Mutations in an antibody Fv modelled against Stage V sporulation protein S

The target is Stage V sporulation protein S from Streptomyces, possibly a single domain of it, with the sequence: MDPKKENGADDAVFFVKSSTSATDLGAAVAHAIYARKNITLRAIGAGAINQAVKSVPIAQGYAGSRGHRLAMRPAFFTATVPEGEVSGLSFVVFDEAA

The starting heavy and light variable domains, each numbered sequentially from its first residue, are: VH: QVQLVQSGAEVKKPGSSVKVSCKASGGIFRNYVYSWVRQAPGQGLEWMGGIIPIDGETNYAQKFQGRVTITADESTSTAYMELSSLRSEDTAVYYCARGGPGGRVMDFWGQGTLVTVSS VL: DIVMTQSPDSLAVSLGERATINCKSSQSLLNPAINFNLLAWYQQKPGQPPKLLIYWADYRESGVPDRFSGSGSGTDFTLTISSLQAEDVAVYYCQQSYNSRLTFGQGTKVEIK

The predicted pose of the binder on its target:
């Protein structure tokens, strides 16, 4: 018995920037799905949000051949940066077939 | 099975343009990056640019900016690369490649298209 | 643009021996958003298109033999062939996909000694 396995799955948290390739992010998300991780994409600002959101249908294209069906649930979050607090969007990505 | 089939070899005059096609089969065409890489005789690999058909975003190597145009036609699952103002230095084999599990990493390659530029 | 420099330019190795190819990038290839090093290795045999061996520095592509492995992080990367076979005679390229403009190393030719 692995105590960490019984205490929950590993988390994959991606801090997306406007310069992040949606294709690279989609591949990373697909690998995290295969590893049965809890996936959260975090993005501050319109450019980063665009890349985060586009990565999900791209990941679906990679993962669908293995029977995965991806969905995401958006939420607001607040992050502390050197300049103070900023708000952004987080996207929990999950496999509906699981 | 993923396959990339390119158009046939071409002989061109300096100053003209060439348009090479790359027909993809296997997988959802719009979800992958399609890249173009060339190789001059006896030389290494040179990335020219790529396109993601899902949103039409293109990126080009600085060397080719302004001379290369990469397009995609989702209805025929075909990517295209057009190189203008050809010079003898553009003589090379031109490959198309598709991304895969590593994202923009070039997982599947076409057979190559020889373009010869001679006066 | 990110410059990719391979060493050596050519390498002669006896059958069954270890071959080691180095690749250095002019800046870190660690993508902080996805936490992977965006470095790939390709094999190209004469008259053939390149073939992907390794992506994300150390992920072996499907169908690639176990004798091929990648390692390294940041700016320094290595491709290792643990036991060179006759069919491994080729030119090997590293390639970065960190930024929007992808670049290849100059290539390393591997031959049987």
């Amino acid at each position: 018995m692995d105590p960490k396995k019984e205490n929950g799955a590993d988390d994959a948290v991606f801090f997306v920037k406007s310069s992040t390739s949606a294709t690279d992010l989609g591949a990373a998300v697909a690998h995290a799905i295969y590893a049965r991780k809890n996936i959260t994409l975090r993005a501050i600002g319109a450019g980063a949000i665009n890349q985060a959101v586009k990565s999900v249908p791209i990941a679906q294209g990679y993962a669908g051949s293995r029977g995965h069906r991806l969905a995401m649930r958006p939420a607001f979050f607040t992050a502390t940066v050197p300049e103070g607090e900023v708000s952004g969007l987080s996207f929990v990505v999950f496999d509906e077939a699981a | 099975q993923v396959q990339l089939v390119q158009s046939g070899a071409e002989v061109k005059k300096p100053g003209s343009s060439v348009k090479v096609s790359c027909k993809a089969s296997g997988g959802i065409f719009r979800n992958y990056v399609y890249s173009w890489v060339r190789q001059a005789p006896g030389q290494g690999l040179e990335w020219m640019g790529g396109i993601i058909p899902i949103d039409g975003e293109t990126n080009y190597a600085q060397k080719f900016q302004g001379r290369v145009t990469i397009t995609a036609d989702e209805s025929t699952s075909t990517a295209y690369m057009e190189l203008s103002s050809l010079r003898s230095e553009d003589t090379a084999v031109y490959y198309c490649a598709r991304g895969g599990p590593g994202g923009r990493v070039m997982d599947f390659w076409g057979q190559g298209t020889l373009v010869t530029v001679s006066s | 643009d990110i410059v990719m420099t391979q060493s050596p330019d050519s390498l002669a190795v006896s059958l069954g021996e270890r071959a080691t190819i180095n690749c250095k990038s002019s800046q870190s290839l660690l993508n902080p958003a996805i936490n992977f090093n965006l470095l790939a290795w390709y094999q190209q045999k004469p008259g053939q298109p390149p073939k992907l061996l390794i992506y994300w520095a150390d992920y072996r592509e499907s169908g690639v033999p176990d004798r091929f492995s990648g390692s390294g992080s940041g700016t320094d990367f290595t491709l290792t062939i643990s036991s060179l076979q006759a069919e491994d005679v080729a030119v090997y390229y590293c390639q970065q996909s960190y930024n929007s403009r992808l670049t290849f190393g100059q290539g390393t030719k591997v031959e049987i000694k």

Plausible as they may seem, all the structures and binding effects described here are computed, and none has been measured.

The first step combines heavy I52F, heavy G102L and light W56M, and the variant ranks far lower than the parent sequence. In the parent, light W56 in CDR-L2 rests against A27, A28 and H31 on a target helix. Heavy I52 in CDR-H2 only grazes the target's T23, and heavy G102 in CDR-H3 lies just within reach of its D24 and A27. The variant cannot be placed reliably on the target, so its contacts are unknown. Methionine lacks the broad face of tryptophan, and the other mutations add bulk where there may be little room, but these effects cannot be separated.

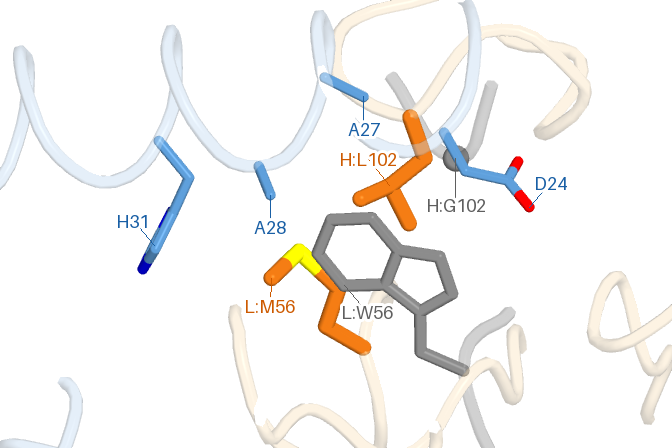
Light W56M and heavy G102L are shown near target D24, A27, A28 and H31, with old side chains in gray, new ones in orange and target residues in blue. Only one of the repeated predictions is pictured each time, with dashes for its possible hydrogen bonds; the text goes by what most predictions agree on, which may be fewer bonds.

The second step, heavy I52N, E57Y and G100N, gives a large predicted loss. All three original residues are marginal to the interface, with I52 near the target's T23, E57 near its K54 and G100 near its Y62. No dependable complex emerges for the variant, and such faint contacts do not explain why. Removing a negative charge near a lysine could contribute, as could replacing a glycine that lets CDR-H3 turn tightly.

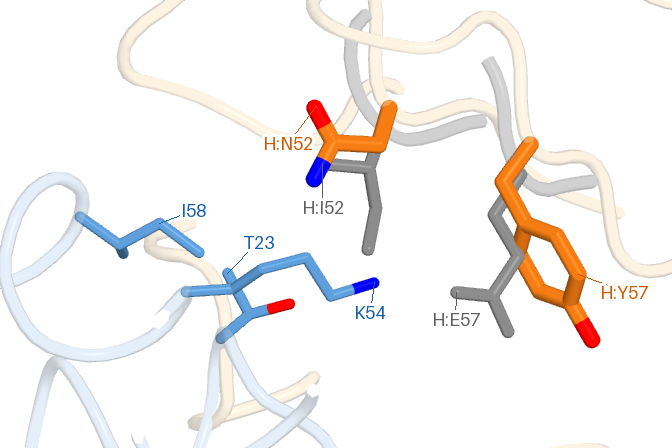
Heavy E57Y and I52N are overlaid on the parent's pose, beside target T23, K54 and I58.

With heavy N31Y, heavy R104L and light I34K, the third step scores far below the parent sequence. Heavy R104 in CDR-H3 originally forms a salt bridge and a backbone hydrogen bond with the target's D24, and a hydrogen bond with its S21. Light I34 in CDR-L1 sits among target F14, D24, L25 and A28, while heavy N31 in CDR-H1 skims the region around target I58. The variant's binding mode is unresolved. Leucine cannot supply the arginine's charge, and lysine brings a charge to a mostly hydrophobic patch, so either could be responsible, and the tyrosine is not excluded.

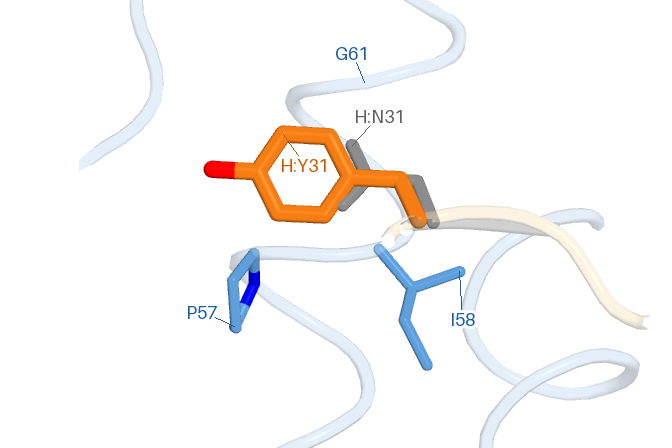
Heavy N31Y is superimposed on the parent's pose, near target P57, I58 and G61.

The fourth step makes a single mutation, light L38I, and ranks lower. This CDR-L1 residue brushes the target's D24 both before and after, so the contacts offer no explanation. Isoleucine branches closer to the backbone than leucine does, and may fit the surrounding loop less well.

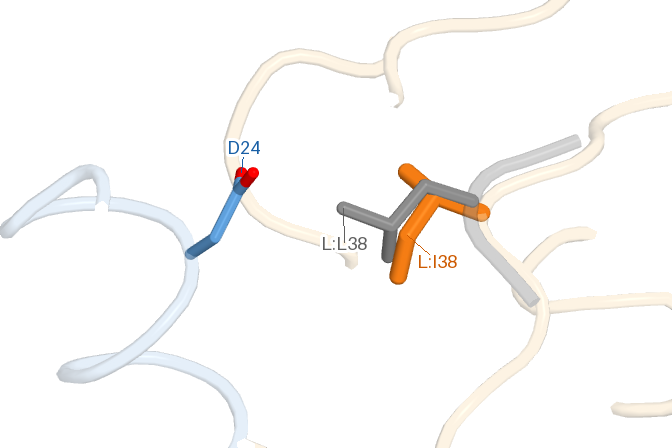
Light L38I is shown beside target D24.

A large predicted loss follows the fifth step, light I34A with light Y55D. Alanine is too short to fill the space that I34 occupies against target F14, L25 and A28. Light Y55, a framework residue next to CDR-L2, lies against the target's H31 and hydrogen bonds to it, and aspartate has neither its ring nor its reach. The variant has no trustworthy placement, which may reflect either mutation or both.

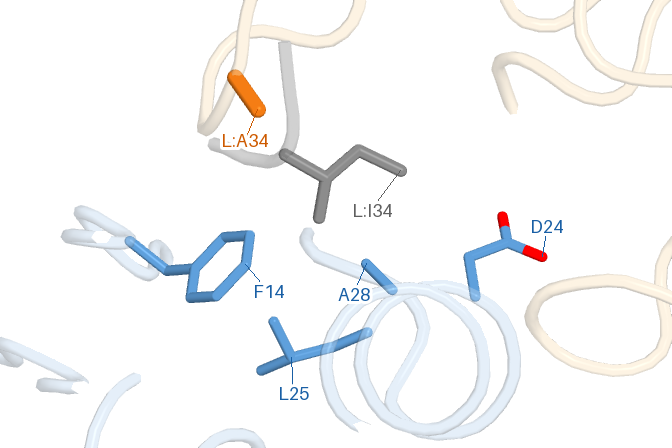
Light I34A is overlaid on the parent's pose, among target F14, D24, L25 and A28.

In the sixth step, light Y55A alone scores far below the parent sequence. Alanine removes both the ring that meets the target's H31 and the hydroxyl available to bond with it, and the complex is no longer modelled with confidence. Because nothing else changes, the loss can be assigned to this position. The tyrosine's hold on H31 therefore appears central, despite its place in the framework.

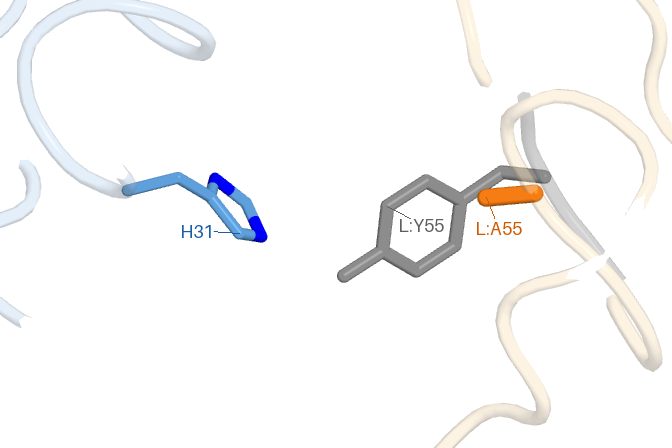
Light Y55A is superimposed on the parent's pose, next to target H31.

The seventh step pairs heavy P101L with light I34A and ranks far lower. Heavy P101 has only glancing contact with target A27 and H31, but its ring may help fix the shape of CDR-H3. Shortening light I34 would again leave the hydrophobic patch around target F14 and L25 uncovered. The variant's position on the target is uncertain, and the share of each mutation is unknown.

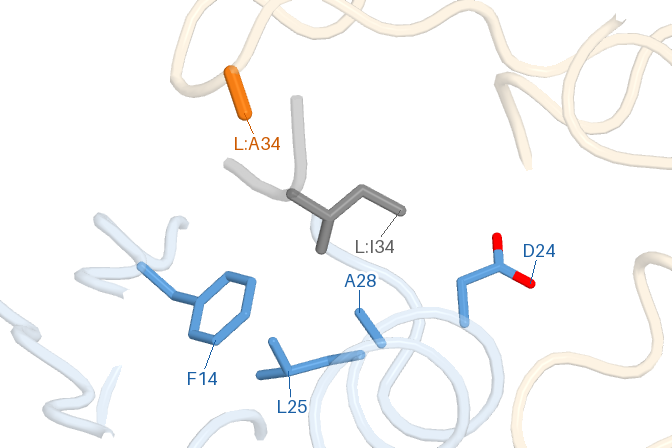
Light I34A is drawn on the parent's pose, with target F14, D24, L25 and A28.

Heavy G100I, light P32W and light W56V make up the eighth step, a large predicted loss. Valine would cover much less of target A27, A28 and H31 than tryptophan does. The other mutations put large side chains at the margins, where heavy G100 approaches the target's Y62 and light P32 in CDR-L1 approaches its K17. Without a credible model of the complex, lost surface, crowding and altered loop shape all remain possible causes.

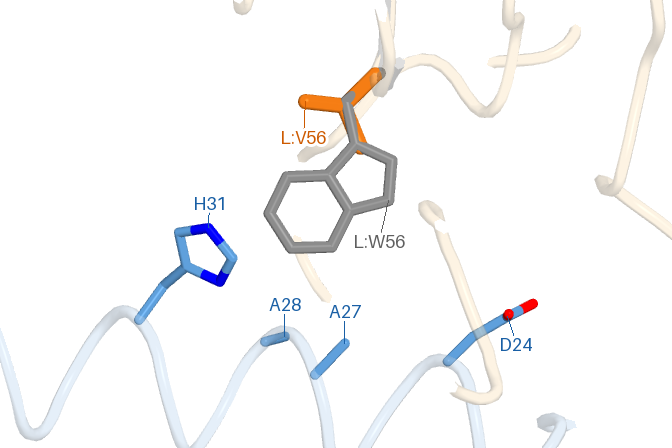
Light W56V is overlaid on the parent's pose, facing target D24, A27, A28 and H31.

The ninth step, light A33V with light Y55E, scores far below the parent sequence. Light A33 in CDR-L1 originally lies against the target's T20, and valine enlarges it modestly. Glutamate could in principle bond to the target's H31, but has no aromatic face to lay against it. No reliable arrangement of the partners is found. Since replacing Y55 alone was enough for a large loss, this result says little about the valine.

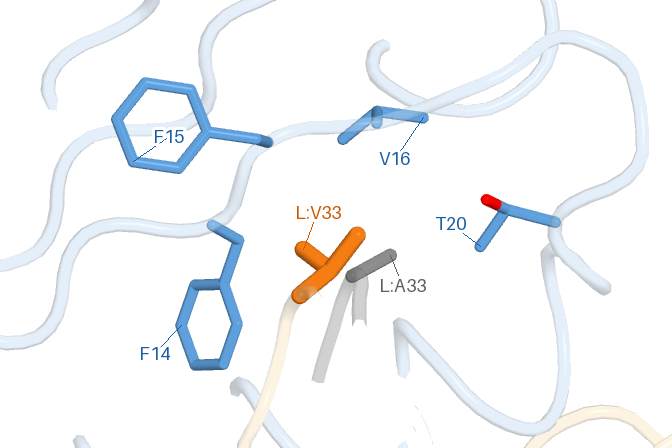
Light A33V is superimposed on the parent's pose, near target F14, F15, V16 and T20.

Heavy N31V, the tenth step, ranks higher. The asparagine loosely borders target T23, P57, I58, G61 and Y62, whereas the valine settles against I58. Heavy R104 also gains contact with the target's T23. A small hydrophobic side chain is a natural partner for an exposed isoleucine, which probably accounts for the predicted gain. This variant becomes the parent sequence.

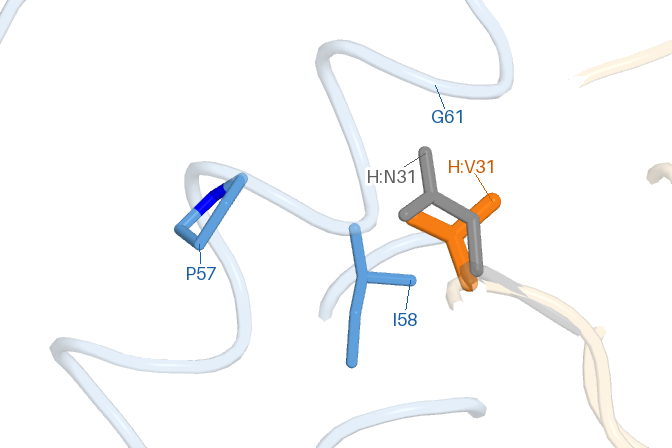
Heavy N31V is shown with target P57, I58 and G61.

The eleventh step, heavy V33A, ranks about level with the new parent. In that parent, heavy V33 in CDR-H1 presses against the target's T23, which alanine scarcely reaches. Meanwhile light A33 regains a contact with target T20 that had weakened in the parent. The two changes may offset each other, or the T23 contact may matter little. The mutation is not kept.

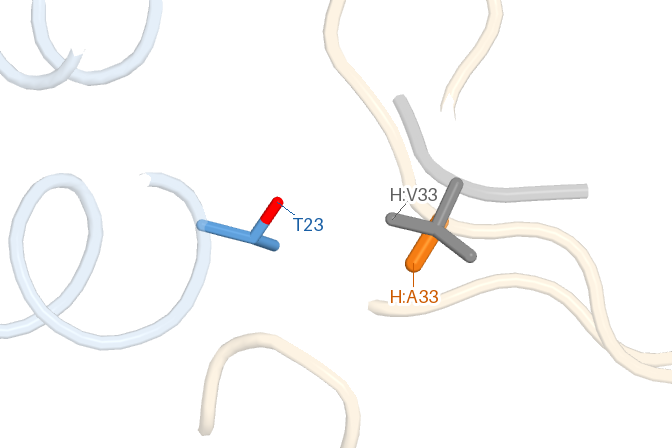
Heavy V33A is shown beside target T23.

Combining heavy G103E, light P32R and light I34L in the twelfth step brings a large predicted loss. Heavy G103 lies close to target T23, D24, A27 and Y62, so glutamate would add bulk and a like charge near D24. Light P32 has no stable contact in this parent, but arginine there could be repelled by the target's K17. Leucine keeps the hydrophobicity of light I34 while changing its shape against target F14, L25 and A28. The variant cannot be positioned with any certainty, so these explanations are tentative.

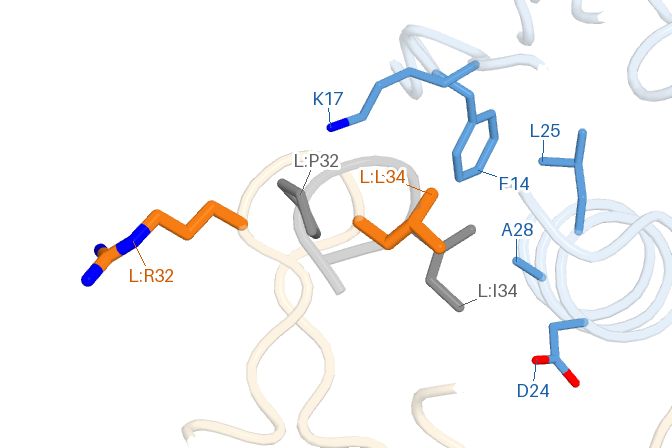
Light I34L and P32R are overlaid on the parent's pose, with target F14, K17, D24, L25 and A28.

The thirteenth step introduces heavy V31N, light P32D and light A33V, and scores above the parent sequence. Restoring the heavy-chain asparagine gives up the close contact with target I58. In CDR-L1, however, D32 forms a salt bridge with the target's K17, where proline made no lasting contact. Light V33 rests against target F15 and K17, whereas alanine only skirted F14, F15 and T20. The light-chain pair seems to secure the lysine by both its charge and its hydrocarbon stem. Since heavy position 31 simply returns to its starting residue, the pair is the likely source of the predicted gain, though its members are not separated. All three mutations are carried forward.

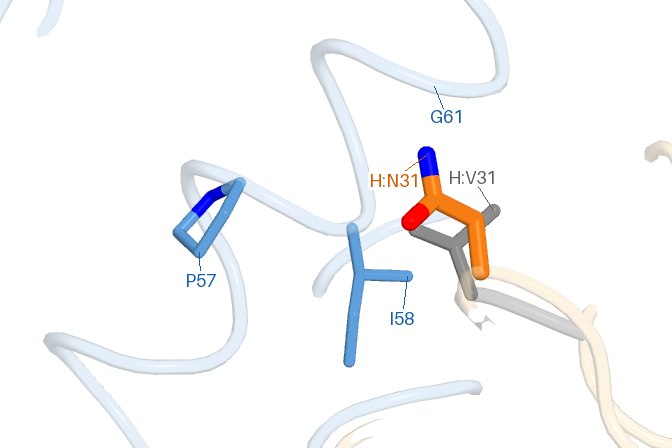
Heavy V31N is shown near target P57, I58 and G61.

Light D58S, the fourteenth step, yields no appreciable predicted change. Neither aspartate nor serine at this CDR-L2 position makes a consistent contact with the target, which fits the neutral result. The parent sequence is retained.

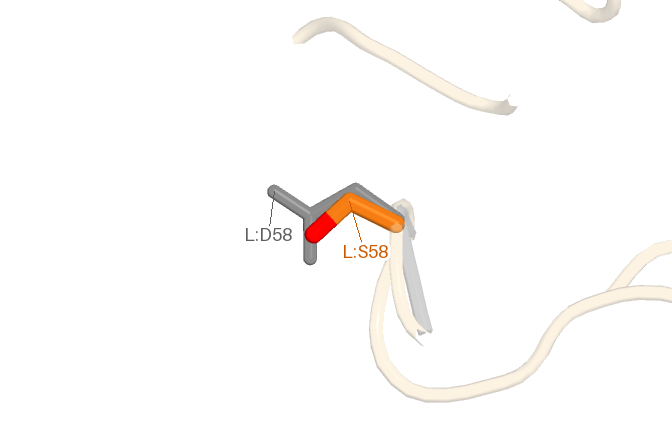
Light D58S is shown, with no target residue close enough to be drawn.

The fifteenth step, heavy I54V with heavy M106P, gives a predicted gain. Neither position, in CDR-H2 and CDR-H3 respectively, engages the target steadily before or after. New hydrogen bonds appear elsewhere, from the backbone of heavy G100 to the target's Y62 and from heavy R104 to its S21. Proline may restrain CDR-H3 in a shape that favors these bonds, but this is an inference, and the valine may also contribute. Both mutations are kept.

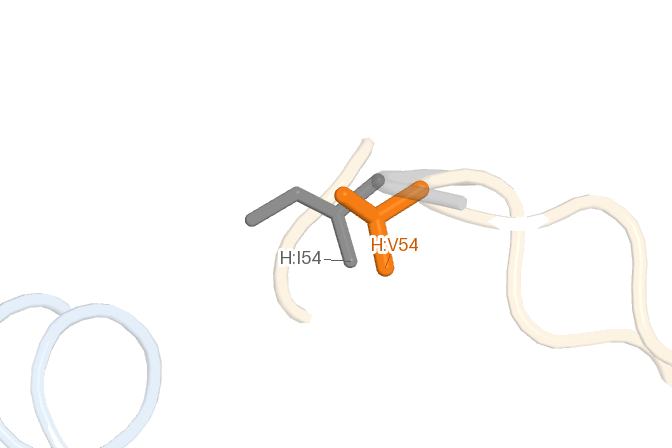
Heavy I54V is shown, with no target residue near enough to appear.

This variant is the best overall. It ranks far higher than the starting design, has a confidently modelled interface, and differs from the start by heavy I54V and M106P and light P32D and A33V. Its sequence is: VH: QVQLVQSGAEVKKPGSSVKVSCKASGGIFRNYVYSWVRQAPGQGLEWMGGIIPVDGETNYAQKFQGRVTITADESTSTAYMELSSLRSEDTAVYYCARGGPGGRVPDFWGQGTLVTVSS VL: DIVMTQSPDSLAVSLGERATINCKSSQSLLNDVINFNLLAWYQQKPGQPPKLLIYWADYRESGVPDRFSGSGSGTDFTLTISSLQAEDVAVYYCQQSYNSRLTFGQGTKVEIK

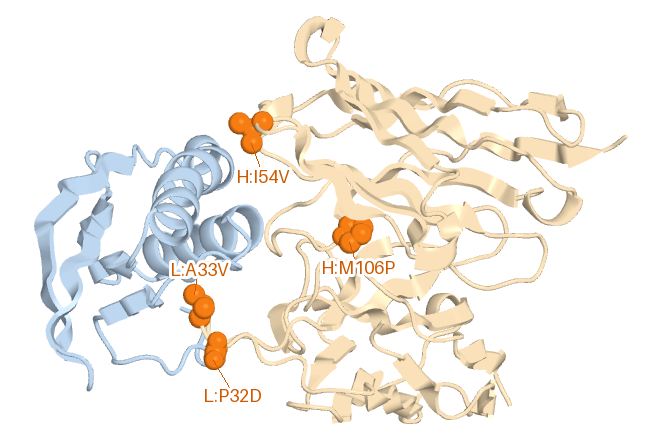
The whole final complex is shown with the target in pale blue, the binder in pale orange and the side chains that differ from the start as orange spheres.

Against this target, the predictions favor aromatic side chains around H31. Light Y55 supplies a ring and a hydrogen bond, light W56 extends the cover to target A27 and A28, and light Y59 also meets H31. A branched hydrophobic residue, light I34, suits the patch formed by target F14, L25 and A28, while the positive heavy R104 pairs with target D24 and bonds to S21. Of these positions, only Y55 is tested alone. The target's lysines are matched by acids, K17 by light D32 with the small hydrophobic V33 alongside, and K54 by heavy D55. Heavy Y32 and the backbone of heavy G100 hold the target's G61 and Y62 region. Valine at heavy position 31 is a further option against target I58, though it is untested with the final mutations.

The predictions argue most clearly against replacing light Y55, and they prefer leucine to isoleucine at light position 38. On the weaker evidence of combined mutations, they also discourage replacing light I34, light W56 or heavy R104, placing like charges beside target K17 or D24, and adding side chains to the CDR-H3 glycines. They favor preserving this core while adding complementary contacts at its edge and, possibly, steadying the loops behind it.